# Shaping an antibody interface with a Roadblock/LAMTOR2 domain

The target is a Roadblock/LAMTOR2 domain-containing protein from Bdelloidea, possibly just one domain of it. Its site spans strands, loops and flanking helices, mixing exposed backbone with hydrophobic and charged side chains.

Target sequence: MAFREVEGLLDRILALENVSGYVCMNPTGVPIRTTFDDEYTTKLVTQLHPFLERIKRTANHIGLKSVNELRLKTQKCEFLIRTDKECSFIVVQRQKKTKIETED

Starting antibody Fv: VH: QVQLQESGPGLVKPSETLSLTCTVSGYSIDPGFSYGWIRQPPGKGLEWIGSIYHSEKTYYNPSLKTRVTISVDTSKNQFSLKLSSVTAADTAVYYCARSIGTYIIRGKRYSIRITIWGQGTMVTVSS VL: QSALTQPPSASGSPGQSVTISCTGTSSDIGKYNAVSWYQQHPGKAPKLMIYEVSKRPSGVPDRFSGSKSGNTASLTVSGLQAEDEADYYCSSYAGNYRLVFGGGTKLTVL

Backbone model:
Amino acid sequence: MAFREVEGLLDRILALENVSGYVCMNPTGVPIRTTFDDEYTTKLVTQLHPFLERIKRTANHIGLKSVNELRLKTQKCEFLIRTDKECSFIVVQRQKKTKIETED
Amino acid sequence: QVQLQESGPGLVKPSETLSLTCTVSGYSIDPGFSYGWIRQPPGKGLEWIGSIYHSEKTYYNPSLKTRVTISVDTSKNQFSLKLSSVTAADTAVYYCARSIGTYIIRGKRYSIRITIWGQGTMVTVSS
Amino acid sequence: QSALTQPPSASGSPGQSVTISCTGTSSDIGKYNAVSWYQQHPGKAPKLMIYEVSKRPSGVPDRFSGSKSGNTASLTVSGLQAEDEADYYCSSYAGNYRLVFGGGTKLTVL
Repeated sequence: MAFREVEGLLDRILALENVSGYVCMNPTGVPIRTTFDDEYTTKLVTQLHPFLERIKRTANHIGLKSVNELRLKTQKCEFLIRTDKECSFIVVQRQKKTKIETED
Repeated sequence: QVQLQESGPGLVKPSETLSLTCTVSGYSIDPGFSYGWIRQPPGKGLEWIGSIYHSEKTYYNPSLKTRVTISVDTSKNQFSLKLSSVTAADTAVYYCARSIGTYIIRGKRYSIRITIWGQGTMVTVSS
Repeated sequence: QSALTQPPSASGSPGQSVTISCTGTSSDIGKYNAVSWYQQHPGKAPKLMIYEVSKRPSGVPDRFSGSKSGNTASLTVSGLQAEDEADYYCSSYAGNYRLVFGGGTKLTVL
């Protein structure tokens, strides 16, 4: 995928209403690209990378081939983690308050 | 959809503290954006004051750093500016703002852009 | 006062093109691909027109374009229209999560 195509996709992700930002990290958990400041980026990768590696190990022991996607929902936000061979993307999404207030 | 609205006193006496609040509506304050303040003296250009990230880390214009505090109150969905020891030179329209950054760490390619501005509030420093 | 240098004014006739320059240093514009341009009509807040040198946000007409060479960035407004009359400010990332602004350029449509 060309560099401009990847940047275009990341810009579209940032344009989504409830997206707070993202981090891209390499397979060893080193951040490559982030929309957060250094302190928060470090906190995310140092906590979520080992967690993701443990989940991959657990899935393998259960007999699953791979973990493609992990979703972690909390009271305040949701982390969507997608993994491929070369990098992992952590997307942070805010829980939708306005959807609850205007439920149809 | 997301709106920022400044509030606070329009008149502040010299040597006192200028205090402004920005209320964020349509969106919860969250870690992906930075929130900050820009000012514009009458008839003059824009000056960045500082920003706060959800990590609560703050970054300030070096020329103002000793007098500026920016803080966030997530329970009220507000962030605020305090500027101490004001003089007539601090008379300006004050804007609150939300910014997006993109940082490519190995390439040292860093950018910040302001995507949402408040409407601005005039603060006059006068006896 | 301003960290980035812009001409105080620029002008053009309807339908023409106008280019506004923004000169910084090797520590800001020359180092980062992080130039933004903001349009400000009288009495209103600024609006983002260009970011990361040449990218346009959704809703900004393609007659607004940006570029840079060395320490100088440029905003070009082609097909000039009356509503383009406004003040234009450049900004750049200046390291350590700081922003700097230009002094502004008043664009007059003749």

All structures and outcomes here come from computation, not experiment. Antibody residues are marked HC (heavy chain) or LC (light chain), and numbering is sequential along each chain. Each variant builds on, and is compared with, the working design, the best so far.

## CDR-H1 and the surrounding contacts

The first variant pairs HC G32Y with LC Y51P. HC Gly32 grazes target Ser20, Gly21, Thr35 and Phe36, while framework LC Tyr51 brushes target Asp11. Predicted affinity falls sharply, and no reliable pose emerges. The ring may crowd the interface, or proline may distort the framework.

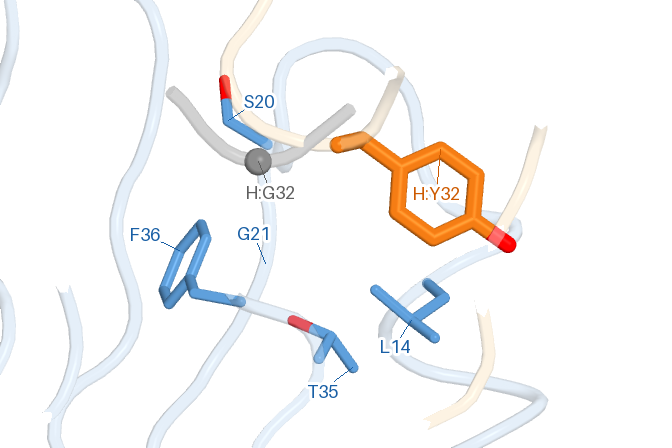
HC G32Y with target Ser20, Gly21, Thr35 and Phe36, showing the old side chain in gray, the new in orange and target residues in blue. These views use one predicted model apiece and draw its polar contacts as dashes; the text follows the consensus of the predictions, so the two can differ.

HC D30S and I100F replace an aspartate hydrogen-bonded to target Ser20 and an isoleucine just touching target Leu14. The pair is predicted to be very damaging. With no dependable model of the complex, neither substitution can be singled out.

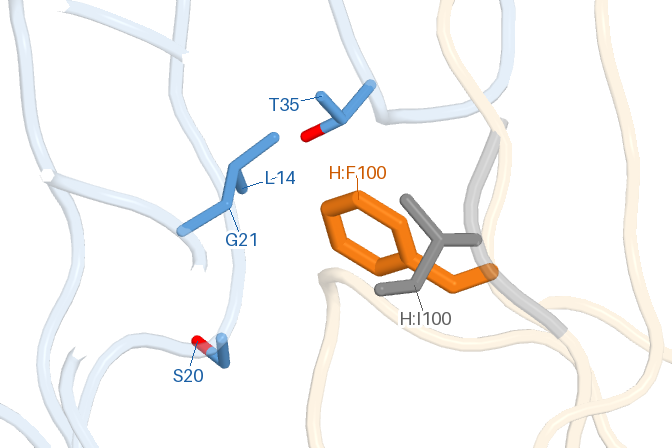
HC I100F with target Leu14, Ser20, Gly21 and Thr35.

Next come HC Y27F, I104R and R113M. HC Tyr27 hydrogen-bonds to the target's Glu17 backbone and rests against Glu17, Asn18 and Arg94. HC Ile104 lies on target Arg33, and HC Arg113 skims target Leu14. The modelled interaction gets much weaker, leaving the pose uncertain. Losing the tyrosine hydroxyl or placing arginine beside arginine could each contribute.

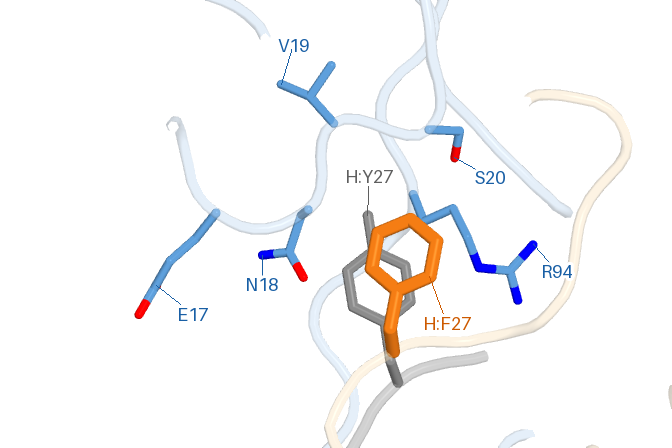
HC Y27F with target Glu17, Asn18 and Arg94.

Another variant combines HC D30E, HC I105Y and LC K55A. HC Asp30 bonds to target Ser20, HC Ile105 contacts target Pro31 and pairs backbones with Ile32, and LC Lys55 forms salt bridges with target Glu7 and Asp11. This is predicted to impair binding. No trustworthy pose results, though alanine necessarily gives up those salt bridges.

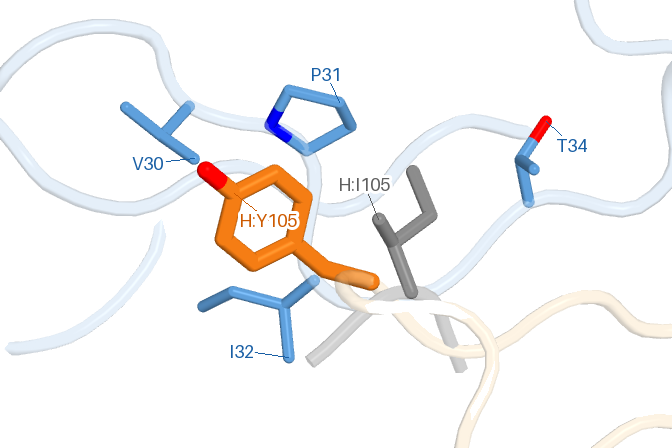
HC I105Y with target Pro31, Ile32 and Thr34.

## CDR-H3 and the target's acidic edge

HC I100R alone replaces the isoleucine that grazes target Leu14. Predicted affinity rises greatly, and this becomes the working design. HC Arg100 hydrogen-bonds to the backbone of target Val19 and Ser20, probably because its long side chain brings donors within reach of carbonyl oxygens. HC Pro31 also gains contact with target Phe36, and the HC Gly32 backbone bonds to target Ser20, while HC Arg109 loses its salt bridge to target Glu7.

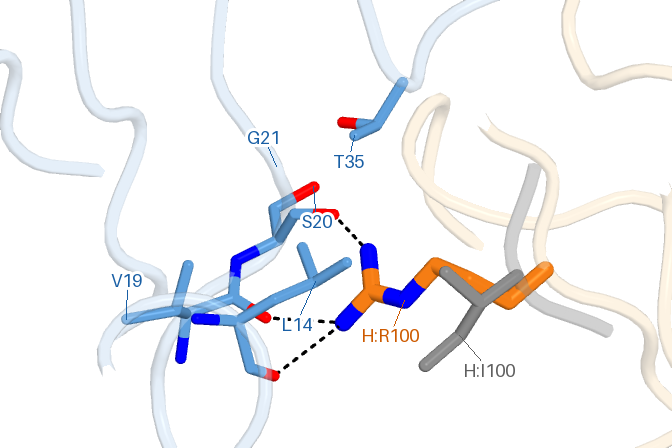
HC I100R with target Leu14, Val19 and Ser20.

LC K31R and Y97K change a lysine with no lasting target contact and a tyrosine now only brushing target Asp37 and Asp38. The combination is predicted to be advantageous and is carried forward. LC Lys97 forms a salt bridge with target Asp38, while LC Arg31 makes no steady contact. Charge pairing is the likelier explanation, although neither substitution is tested alone.

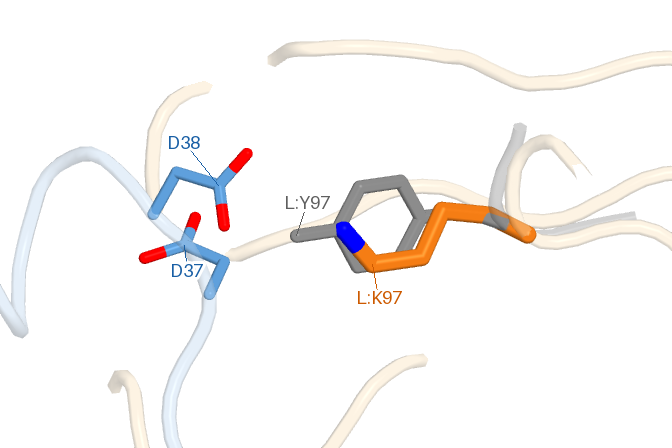
LC Y97K with target Asp37 and Asp38.

HC Y103K replaces a tyrosine that pairs backbones with target Thr34 and lies against Thr34, Thr35 and Phe36. Predicted affinity is about unchanged, so the tyrosine stays. The lysine preserves the backbone bond and bridges to target Asp38, but LC Lys97 loses its own bridge there. The two lysines apparently compete for one partner.

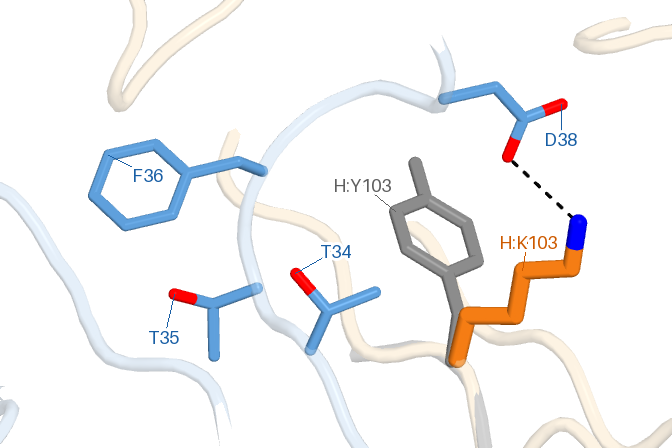
HC Y103K with target Thr34, Thr35, Phe36 and Asp38.

HC H54E, R106S and R109D arrive together. HC Arg106 lightly touches target Ile32, and the other two residues have no persistent contact. The variant is superior by the score, and all three enter the working design. HC Ser106 nestles against target Ile32 and makes a backbone hydrogen bond with it, while HC Glu54 and Asp109 remain unengaged. A smaller side chain may let the backbones approach, but the reduced positive charge could also matter.

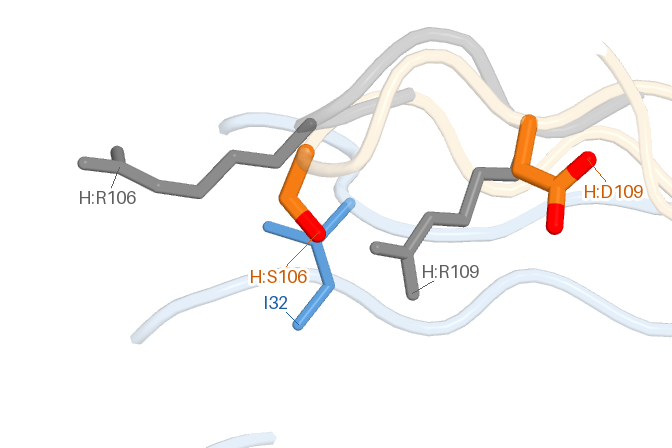
HC R106S and R109D with target Ile32.

## The heavy-chain loops across the target's strands

HC T102R alters a threonine in loose contact with target Leu14, Tyr22, Arg33, Thr34 and Thr35. It is predicted to be tolerated, without clear gain, and is not kept. The arginine lies against target Arg33, where like-charge repulsion may cancel the added packing.

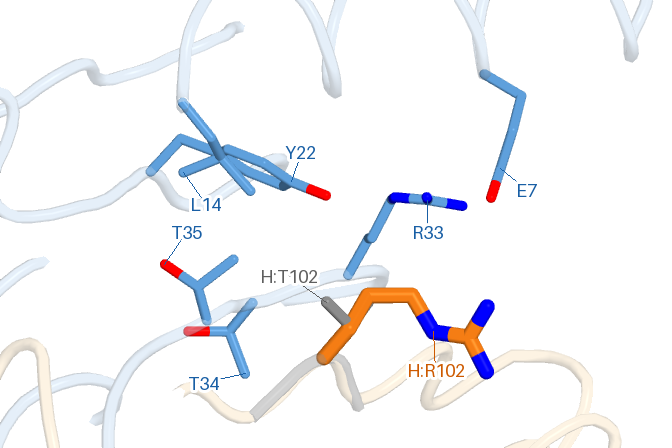
HC T102R with target Leu14, Tyr22, Arg33, Thr34 and Thr35.

HC Y27I, Y103I and R113P replace tyrosines resting on target Arg94 and on Thr34 through Phe36, respectively, plus the arginine skimming target Leu14. The result is far inferior by the score. HC Ile27 still meets Arg94, but HC Ile103 retains only its Thr34 contacts, HC Pro113 has no steady partner, and HC Ser106 loses its backbone bond. New contacts from HC Arg100 and Thr102 evidently do not compensate. Reduced packing or a proline-distorted loop may be responsible.

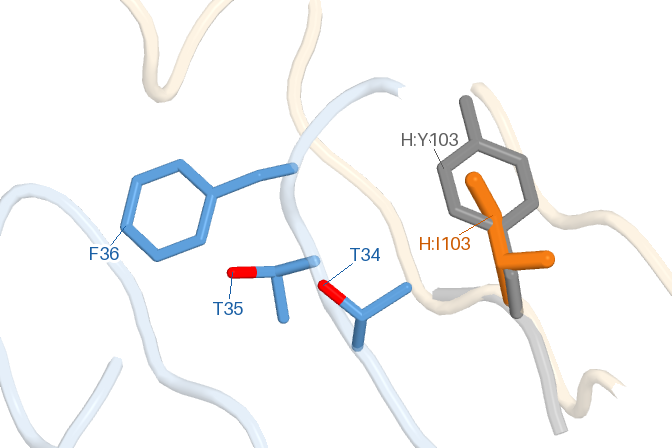
HC Y103I with target Thr34, Thr35 and Phe36.

HC R100L exchanges the arginine that lies on target Leu14 and bonds to the Val19 and Ser20 backbone. Predicted affinity drops steeply. Leucine merely grazes target Leu14 and Thr35, and contacts from HC Tyr103, Ile105 and Ser106 are lost too. Arginine's hydrogen bonds seem to anchor the loop in a way hydrophobic bulk cannot.

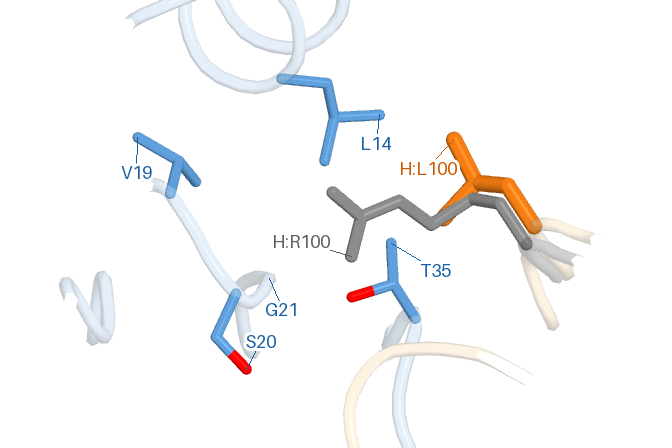
HC R100L with target Leu14, Val19, Ser20 and Thr35.

HC R100N and I104Y replace the same arginine and the isoleucine resting on target Arg33. Together they are predicted to impair binding severely. HC Tyr104 adds hydrogen bonds to target Glu7 and Arg33, but HC Asn100 holds no steady contact, and bonds from HC Ser55, HC Ser106 and LC Lys97 disappear. Asparagine is probably too short to stand in for arginine, which obscures any merit of the tyrosine.

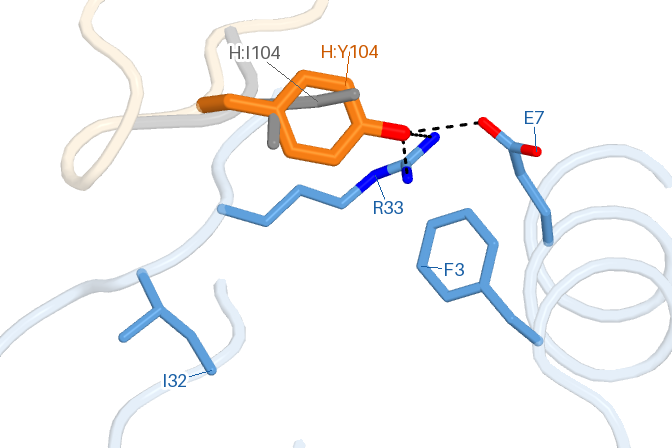
HC I104Y with target Glu7, Ile32 and Arg33.

HC Y103D substitutes the tyrosine lying along target Thr34 through Phe36. The modelled interaction becomes far weaker. The pose shifts, leaving the aspartate barely touching target Arg94, and LC Lys97 loses its salt bridge. Since lysine at this position reaches target Asp38, a negative charge may be repelled there.

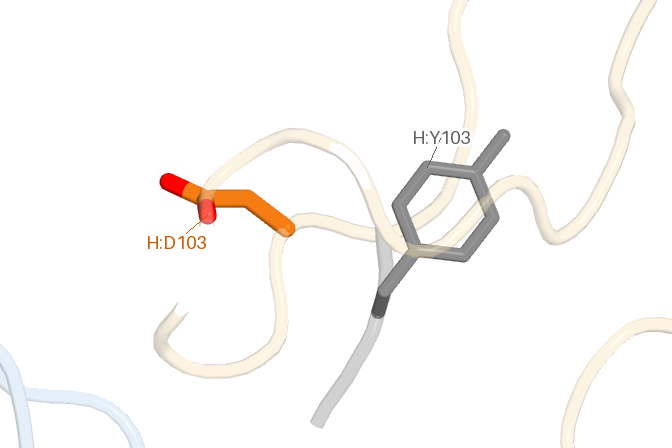
HC Y103D, with the old binder overlaid on the new pose and no target residue close enough to draw.

HC Y27R and R100G remove the ring against target Arg94 and the arginine bonded to target Val19 and Ser20. Predicted affinity falls heavily, with no convincing pose. Glycine cannot supply those side-chain bonds, and HC Arg27 might repel target Arg94.

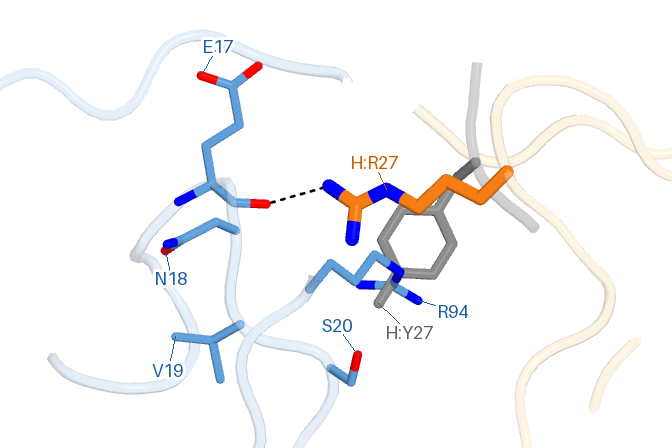
HC Y27R with target Glu17, Asn18 and Arg94.

HC G32V alone changes the glycine skirting target Ser20, Thr35 and Phe36. It is predicted to be highly damaging, and the complex cannot be placed reliably. Together with the earlier tyrosine variant, this suggests that the position has little room or needs glycine's backbone flexibility.

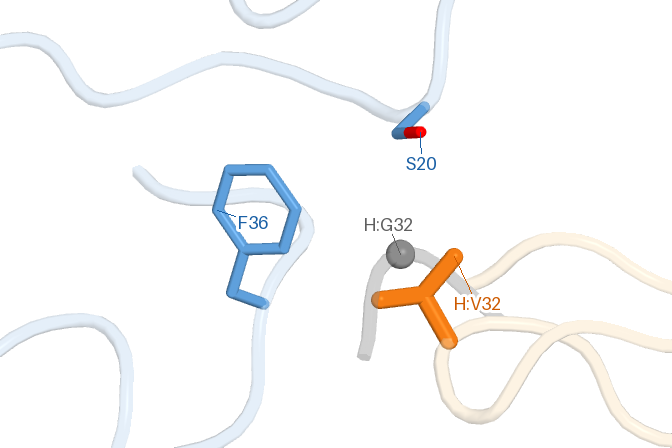
HC G32V with target Ser20 and Phe36.

## The whole interface

The best design carries HC H54E, I100R, R106S and R109D with LC K31R and Y97K. It is far superior to the start by the score, and its interface is modelled with confidence.

Final sequence: VH: QVQLQESGPGLVKPSETLSLTCTVSGYSIDPGFSYGWIRQPPGKGLEWIGSIYESEKTYYNPSLKTRVTISVDTSKNQFSLKLSSVTAADTAVYYCARSRGTYIISGKDYSIRITIWGQGTMVTVSS VL: QSALTQPPSASGSPGQSVTISCTGTSSDIGRYNAVSWYQQHPGKAPKLMIYEVSKRPSGVPDRFSGSKSGNTASLTVSGLQAEDEADYYCSSYAGNKRLVFGGGTKLTVL

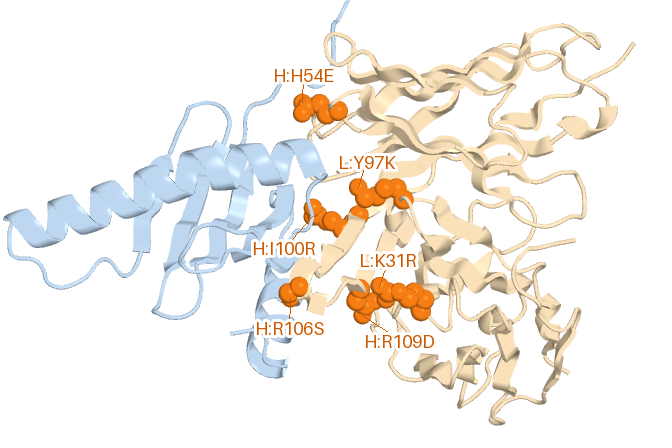
The final complex, with the target pale blue, the binder pale orange and side chains that differ from the start as orange spheres.

The predictions most clearly favor a long hydrogen-bond donor at HC position 100, where arginine reaches the target's Val19 and Ser20 backbone. They also favor backbone pairing with target Thr34 and Ile32, provided by HC Tyr103, Ile105 and the small Ser106. Tyrosine or lysine suits HC position 103.

Around this core, the favored design places LC Lys55 against target Glu7 and Asp11, and LC Lys97 against target Asp38. HC Tyr27 and Asp30 meet target Arg94, while HC Tyr53 and Ser55 meet target Asp37, though these contributions are not isolated.

The predictions argue against enlarging HC Gly32, putting short or hydrophobic residues at HC position 100, or placing aspartate at HC position 103. A second lysine facing target Asp38, or an arginine at HC position 102 beside target Arg33, brings no predicted gain.